# A nanobody against the UPF0235 protein TVNIR_1335

The target is the UPF0235 protein TVNIR_1335 from Thioalkalivibrio.

Target sequence: MTAAPLPRLLQVRVKPGARVSELRPGDDGTWIARVKAPPVDGRANDELVALIARQFGVARRQIRIRRGASGRSKWVEVAD

Starting nanobody: EVQLVESGGGLVQAGGSLRLSCVASGITVRDSTLAWYRQPPGNERDWVATIRGTTLTYADSVKGRFTVSRDNAKNTLYLQMNSLEPEDTATYYCWDIGRIIWGQGTLVTVSS

A model of the two together, with the target as the first chain:
């Protein structure tokens, strides 16, 4: 047995251009990510993947940001 | 229904040690993904550590000083805090990854 289950789908509100790189749960079942990267060319997404991988103890390949997420929220899938 | 109850907080001198407990009911600690968070006075909750199966991950600020463990027979998660610094002063919470609701936590005050 390698690991306990994770939620398969996370809703994450991303705040790019921050002074810190952090991921924390919100009060409503969502997650809040502050990332240093600007909101262009996928760098904010890469930083978000790294935060989730570290905090949840999963490999980056297990994490996929859903295509079509827009605005200030993203849906993130976490595979077993 | 899932309940997680933190205890073991108190006043400790800098350089000291303290062990926090988180007693669970409604879930099995062995089979759960659990985390410790802390909320310093006047600040937001910060991630401290996660235990997922045999995988342990720690925030950089506590790595090497804090250790997560569990006692499956007592259905209890622990946070061993060594080499405490005043910056570790916070209310500490344990948290099951699928939950939204936070408990009351346990206050740790580190004096210089």
């Amino acid at each position: 047995m390698t690991a306990a289950p994770l939620p398969r789908l996370l809703q994450v509100r991303v705040k790019p251009g921050a002074r810190v790189s952090e991921l924390r749960p919100g009060d409503d079942g969502t997650w809040i990510a502050r990332v240093k990267a600007p909101p262009v060319d996928g760098r904010a997404n890469d930083e978000l993947v790294a935060l989730i991988a570290r905090q949840f103890g999963v490999a980056r390949r297990q994490i996929r940001i859903r295509r079509g997420a827009s605005g200030r929220s993203k849906w993130v899938e976490v595979a077993d | 229904e899932v309940q997680l109850v933190e205890s073991g907080g108190g006043l400790v001198q800098a350089g000291g040690s303290l062990r926090l407990s988180c007693v669970a009911s409604g879930i099995t600690v062995r089979d759960s993904t659990l985390a410790w968070y802390r909320q310093p006075p006047g600040n937001e909750r910060d991630w401290v550590a996660t235990i997922r199966g045999t995988t342990l991950t720690y925030a950089d600020s506590v790595k090497g000083r804090f250790t997560v463990s569990r006692d499956n027979a007592k259905n209890t998660l622990y946070l061993q805090m060594n080499s405490l610094e005043p910056e570790d002063t916070a209310t500490y919470y344990c948290w099951d990854i699928g939950r939204i609701i936070w408990g009351q936590g346990t206050l740790v005050t580190v004096s210089s």

Numbering is sequential along each chain, without an antibody scheme. Nothing here is measured in a laboratory: structures and outcomes alike are computed predictions.

The nanobody's CDR2 lies against the end of a target helix, where binder T50, T57 and Y58 hydrogen-bond to target R54 and Q55. Binder R52 and T33 bond to the backbone of neighbouring loops. In CDR3, W95, I97 and I100 cover target P7, P25, G29, W31 and F56. Framework residues E44 and D60 form salt bridges with target R24 and R54, respectively.

Each round is compared with the baseline, the best design so far, and all substitutions are in the binder.

## Round 1: G to Q at position 53 and T to D at position 57

Predicted binding after these two CDR2 substitutions moves sharply downward. Binder G53 only grazes target A4, while T57 rests on target R54 and bonds to its backbone. The variant has no reliable pose. Aspartate may be a poor partner for a backbone carbonyl, but neither substitution is tested alone.

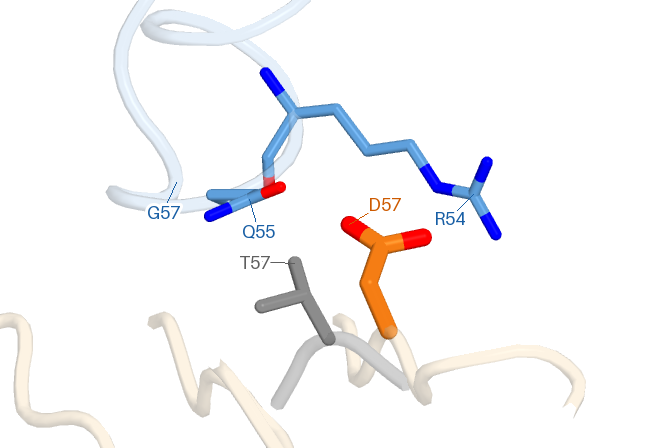
T to D at position 57 beside target R54, Q55 and G57, with the old side chain gray, the new one orange and target residues blue. These views use one predicted model apiece and draw its polar contacts as dashes; the text goes by what most predictions agree on, which may be fewer bonds.

## Round 2: I to F at position 97

This CDR3 variant's affinity is estimated to be higher than the baseline's. Isoleucine contacts target P7, W31 and F56; phenylalanine keeps both aromatic partners and trades P7 for L6. A broad ring probably fills this hydrophobic patch better, offsetting lost hydrogen bonds from binder T33 and R52. F97 is carried forward.

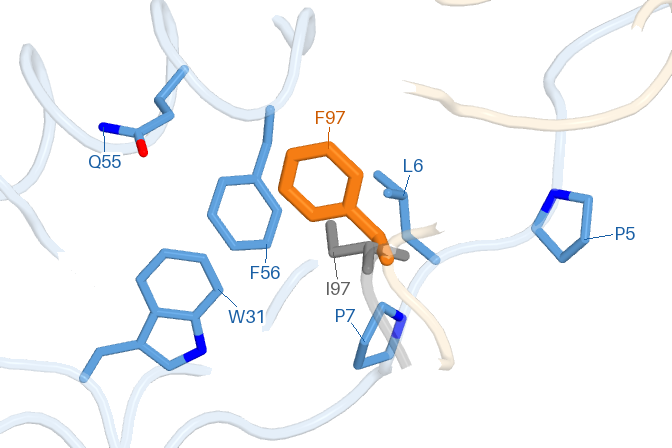
I to F at position 97, with target L6, P7, W31 and F56.

## Round 3: T to Y at position 50

Tyrosine here is predicted to make the nanobody a much looser binder. Binder T50 sits against target Q55 and hydrogen-bonds to its backbone, whereas the variant cannot be placed with confidence. Tyrosine's hydroxyl, at the far end of a bulky ring, probably cannot make the same bond.

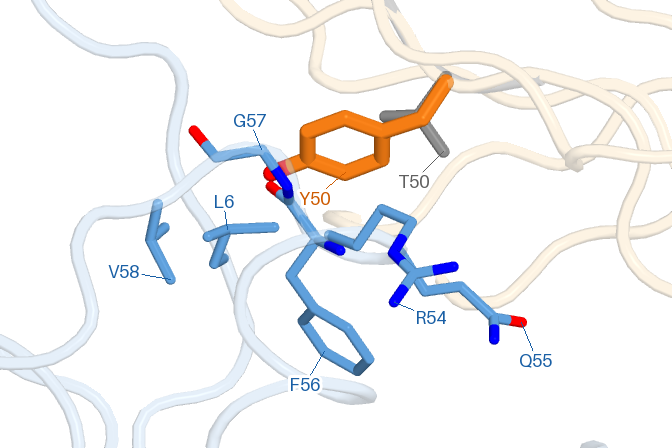
T to Y at position 50, overlaid on the earlier pose, with target R54, Q55 and F56.

## Round 4: T to V at position 50

Modelled binding again falls steeply, and no dependable pose emerges. Valine is nearly threonine's shape, with a methyl replacing the hydroxyl. This suggests that the hydrogen bond to target Q55 matters, and that the right size is not enough.

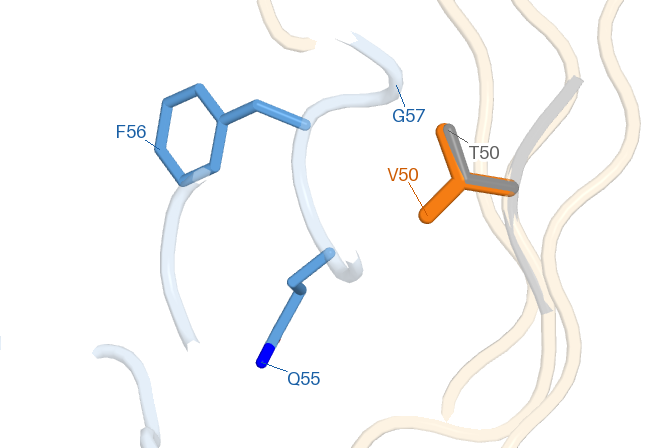
T to V at position 50, overlaid on the earlier pose, with target Q55, F56 and G57.

## Round 5: I to K at position 100

The lysine variant's estimated affinity is close to the baseline's. Isoleucine in this CDR3 position touches target G29, and lysine leans on target P7 instead. One modest contact seems to stand in for another, and I100 stays.

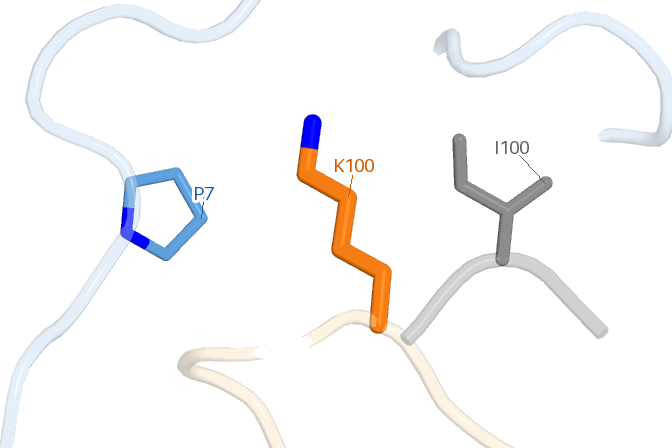
I to K at position 100, the old binder overlaid on the new pose, with target P7.

## Round 6: I to F at position 100

Phenylalanine is expected to leave binding neither tighter nor looser. The ring keeps target G29 and adds P7 and W31, while contacts shift slightly elsewhere. Extra hydrophobic coverage apparently earns little here, and the baseline stands.

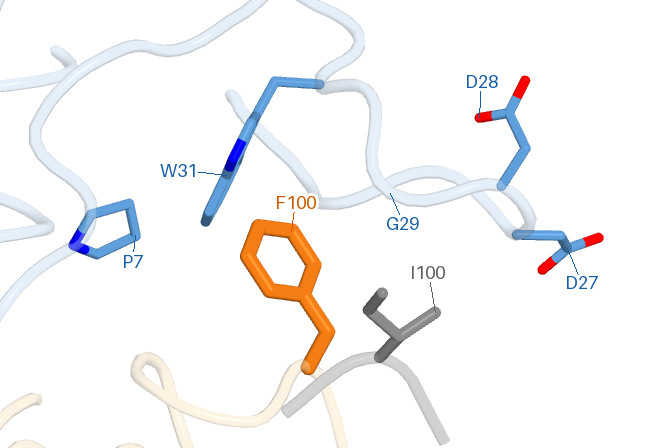
I to F at position 100, with target P7, G29 and W31.

## Round 7: D to V at position 31 and R to Y at position 99

Computed binding after this pair moves upward. Neither original residue has a lasting target contact. Now V31 in CDR1 meets target M1, and Y99 in CDR3 lies on target A3 and A4. Binder T28 also touches M1 and hydrogen-bonds to the backbone of target T2.

Uncharged side chains plausibly suit this largely nonpolar N-terminus, though the credit cannot be divided between them. Both are carried forward.

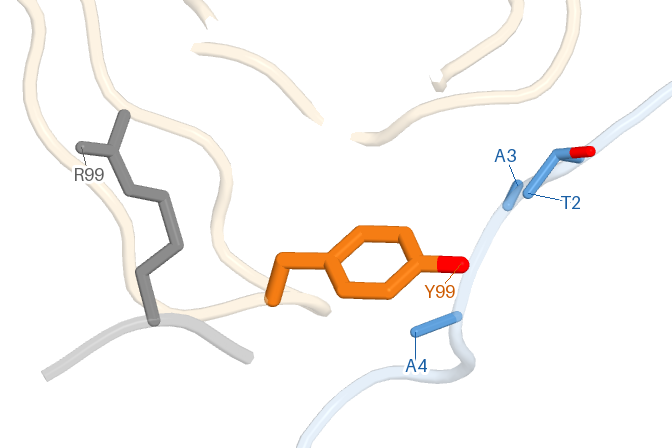
R to Y at position 99, with target T2, A3 and A4.

## Round 8: V to F at position 31

This variant's affinity is estimated to be far below the baseline's. Valine sits against target M1, but the larger ring only brushes it. Binder T28 loses its bonds to target T2, and binder R30 loses M1. The ring may dislodge the N-terminus, a loss that new contacts from binder Y37, R45 and T50 do not appear to repay.

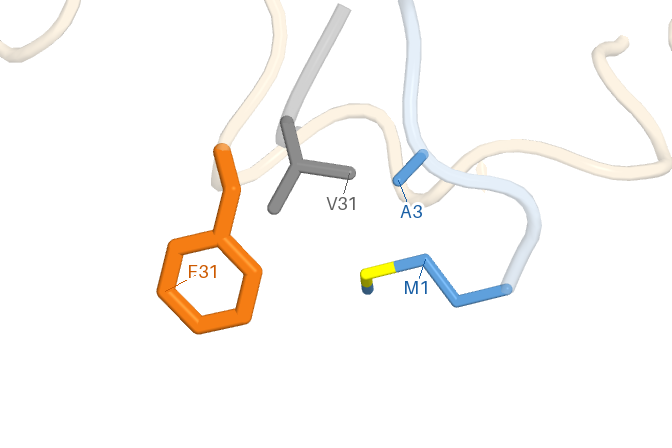
V to F at position 31, with target M1 and A3.

## Round 9: R to K at position 30

Lysine in this CDR1 position should, by prediction, leave binding much as it is. Arginine rests on target M1, while lysine keeps the charge but scarcely reaches it. That contact seems minor, and R30 stays.

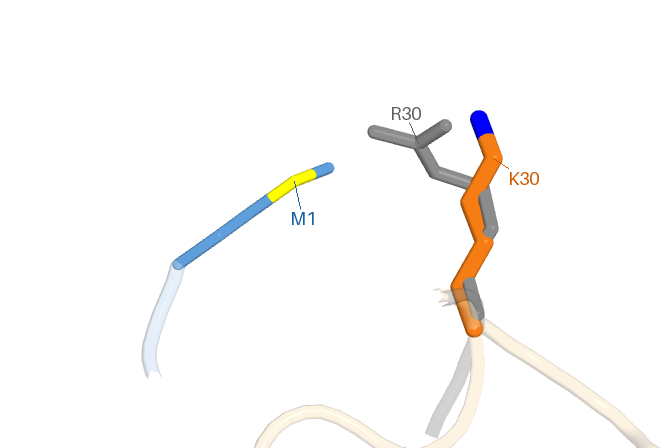
R to K at position 30, with target M1.

## Round 10: R to H at position 52 and A to Y at position 59

Predicted binding drops heavily with these CDR2 substitutions. Binder R52 spans target L6, G57 and V58, and A59 just skims target R54. The variant has no trustworthy pose. Histidine may be too short or tyrosine too bulky; the pair cannot separate these explanations.

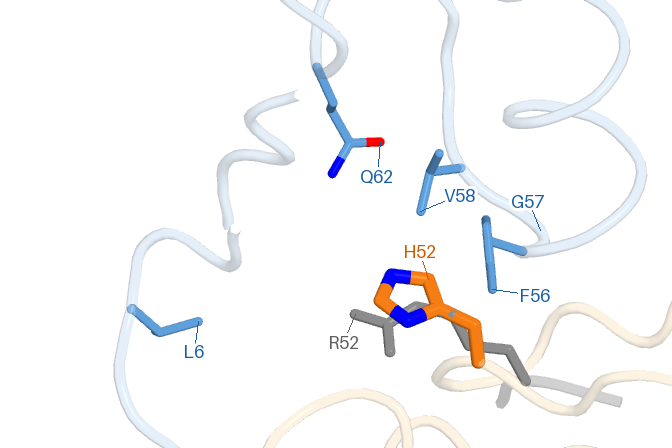
R to H at position 52, with target L6, G57 and V58.

## Round 11: T to Y at position 50 and F to R at position 97

The double variant's estimated affinity is much lower, and its placement is uncertain. It gives up the T50 bond to target Q55 and the F97 ring against target L6, W31, Q55 and F56. A charge probably suits that patch poorly, but Y50 alone already brings a large predicted loss, so arginine's share is unknown.

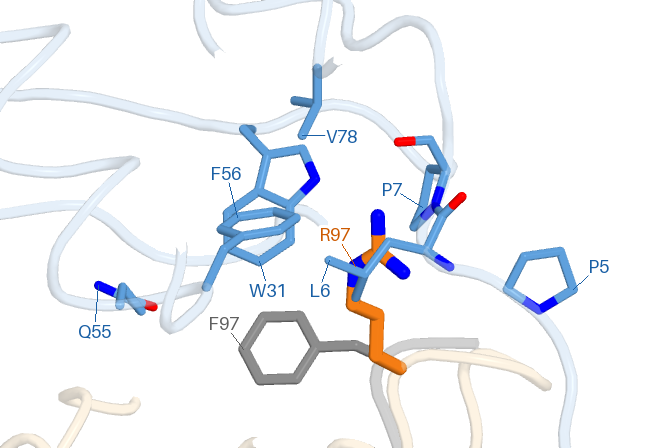
F to R at position 97, overlaid on the earlier pose, with target L6, W31, Q55 and F56.

## Round 12: I to R at position 100

Arginine is predicted to make the nanobody a tighter binder. In the current baseline, isoleucine only grazes target P7. Arginine lies on target G29 and hydrogen-bonds to the backbone of G26 and T30. Its branched guanidinium group can bridge backbone oxygens, which may explain a gain that lysine does not show. R100 is carried forward.

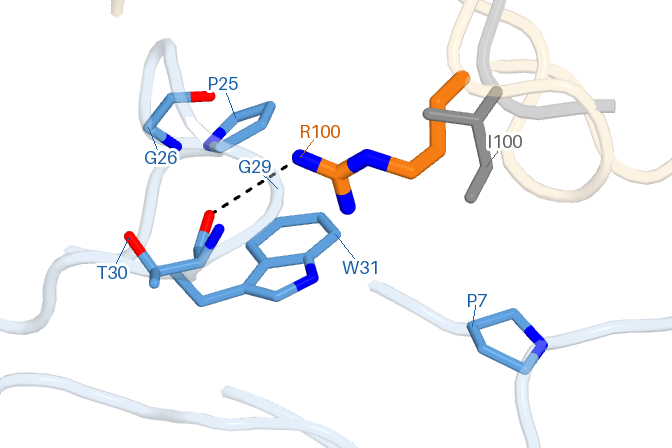
I to R at position 100, with target P7, G26, G29 and T30.

## Round 13: G to T at position 26 and T to Q at position 50

Modelled binding moves far downward, with no credible pose. Binder G26 in CDR1 has only a glancing contact with target T2, while T50 bonds to target Q55. Glutamine can donate a hydrogen bond but may be too long for this one. The loss of glycine's flexibility could also contribute.

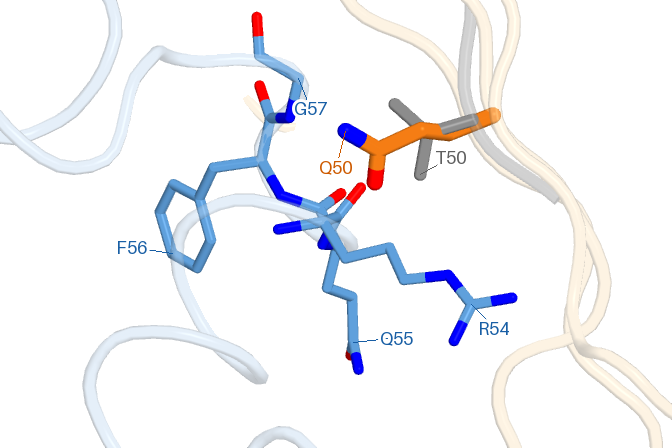
T to Q at position 50, overlaid on the earlier pose, with target R54, Q55 and F56.

## Round 14: T to I at position 50

This variant's affinity is estimated to be far lower, and it too lacks a reliable pose. Isoleucine branches like threonine but cannot bond to the backbone of target Q55. Every replacement tried is consistent with a need for a hydroxyl on a short side chain.

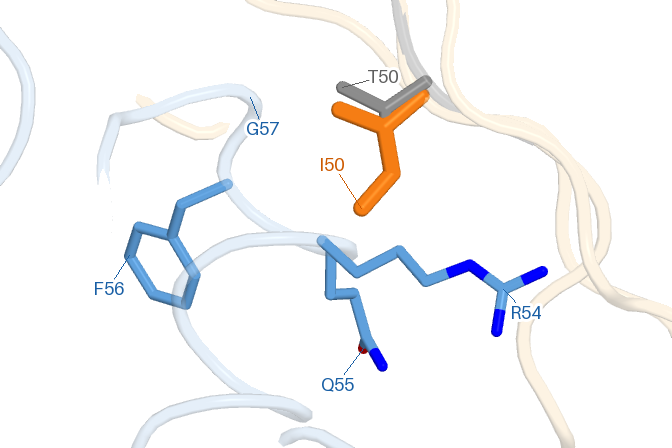
T to I at position 50, overlaid on the earlier pose, with target R54, Q55 and F56.

## Round 15: R to S at position 30

Serine is expected to make binding neither tighter nor looser. The contact with target M1 disappears, as does one between binder Y37 and target Q55. Together with the lysine result, this suggests that neither length nor charge matters much here. R30 is retained.

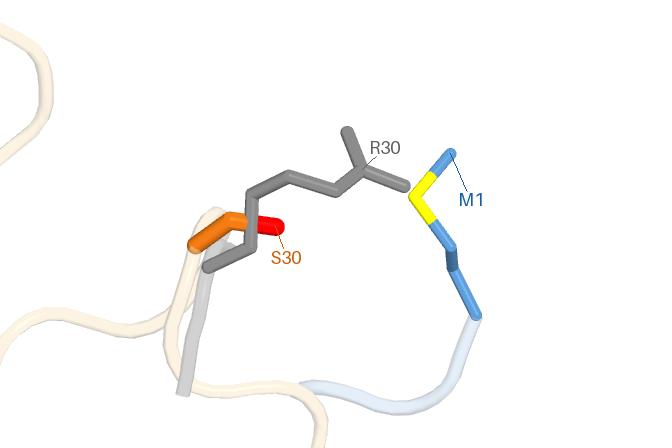
R to S at position 30, with target M1.

## Round 16: R to K at position 52

Computed binding declines sharply. Of arginine's target partners, L6, G57 and V58, lysine keeps only V58, and binder T55 also loses G57. Since the charge is unchanged, arginine's reach and flat tip probably account for the difference.

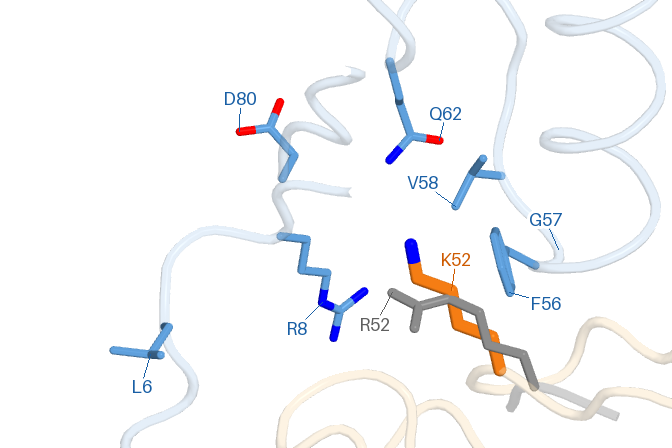
R to K at position 52, with target L6, G57 and V58.

## Round 17: F to I at position 97

This reversion's estimated affinity is far below the baseline's. Without the ring against target L6, W31, Q55 and F56, no convincing pose is found, which supports a need for aromatic bulk. The starting design does have a pose with isoleucine, however, and the contacts do not explain the size of this loss.

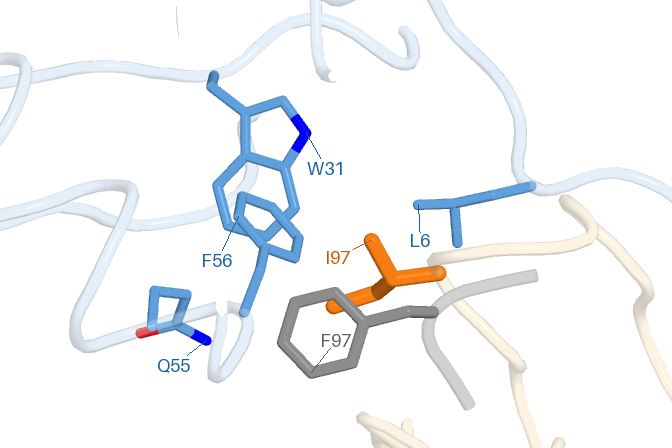
F to I at position 97, with target L6, W31, Q55 and F56.

## Round 18: Y to F at position 99

Removing the hydroxyl is predicted to make the nanobody a looser binder. Both rings lie on target A3 and A4, so the contacts offer no explanation. Y99 stays.

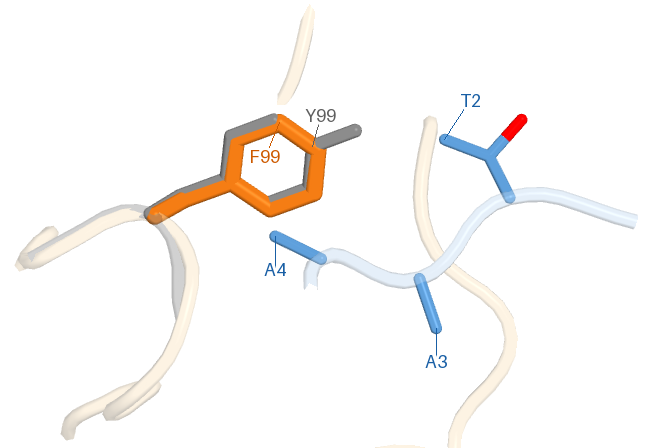
Y to F at position 99, with target T2, A3 and A4.

## Round 19: R to A at position 100

Predicted binding moves neither clearly up nor down. Alanine holds no lasting target contact, giving up arginine's bonds to target G26 and T30 and its contact with G29. Those interactions therefore look dispensable, which weakens them as an explanation for the gain in round 12. R100 remains.

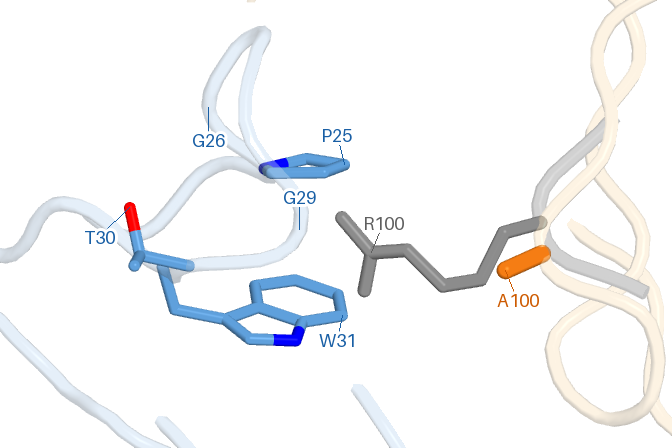
R to A at position 100, with target G26, G29 and T30.

## What the target wants from a binder

The best design comes from round 12 and carries V31, F97, Y99 and R100. It has a confidently modelled interface and is predicted to bind far better than the starting nanobody.

Final sequence: EVQLVESGGGLVQAGGSLRLSCVASGITVRVSTLAWYRQPPGNERDWVATIRGTTLTYADSVKGRFTVSRDNAKNTLYLQMNSLEPEDTATYYCWDFGYRIWGQGTLVTVSS

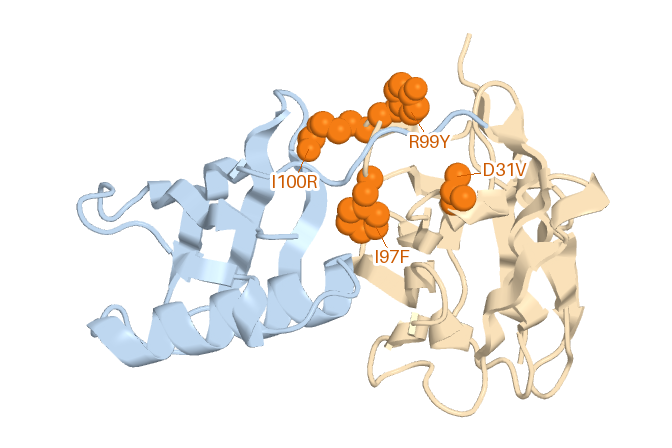
The whole final complex, target pale blue and binder pale orange, with side chains that differ from the start as orange spheres.

The predictions favor three anchors on the binder. Threonine at 50 offers a short-range hydrogen bond to the backbone of target Q55. Arginine at 52 stretches across target L6, G57 and V58. Phenylalanine at 97 fills the patch formed by target L6, W31 and F56.

At the target's N-terminus, they favor a compact valine at binder position 31 together with tyrosine at 99. Arginine is preferred to isoleucine at 100, although that position is permissive, as is 30. Binder T57 and the framework salt bridges persist, but their individual worth is untested.

The predictions argue against nonpolar or bulky residues at 50, lysine at 52, a return to isoleucine at 97, a large ring at 31 and removal of the hydroxyl at 99.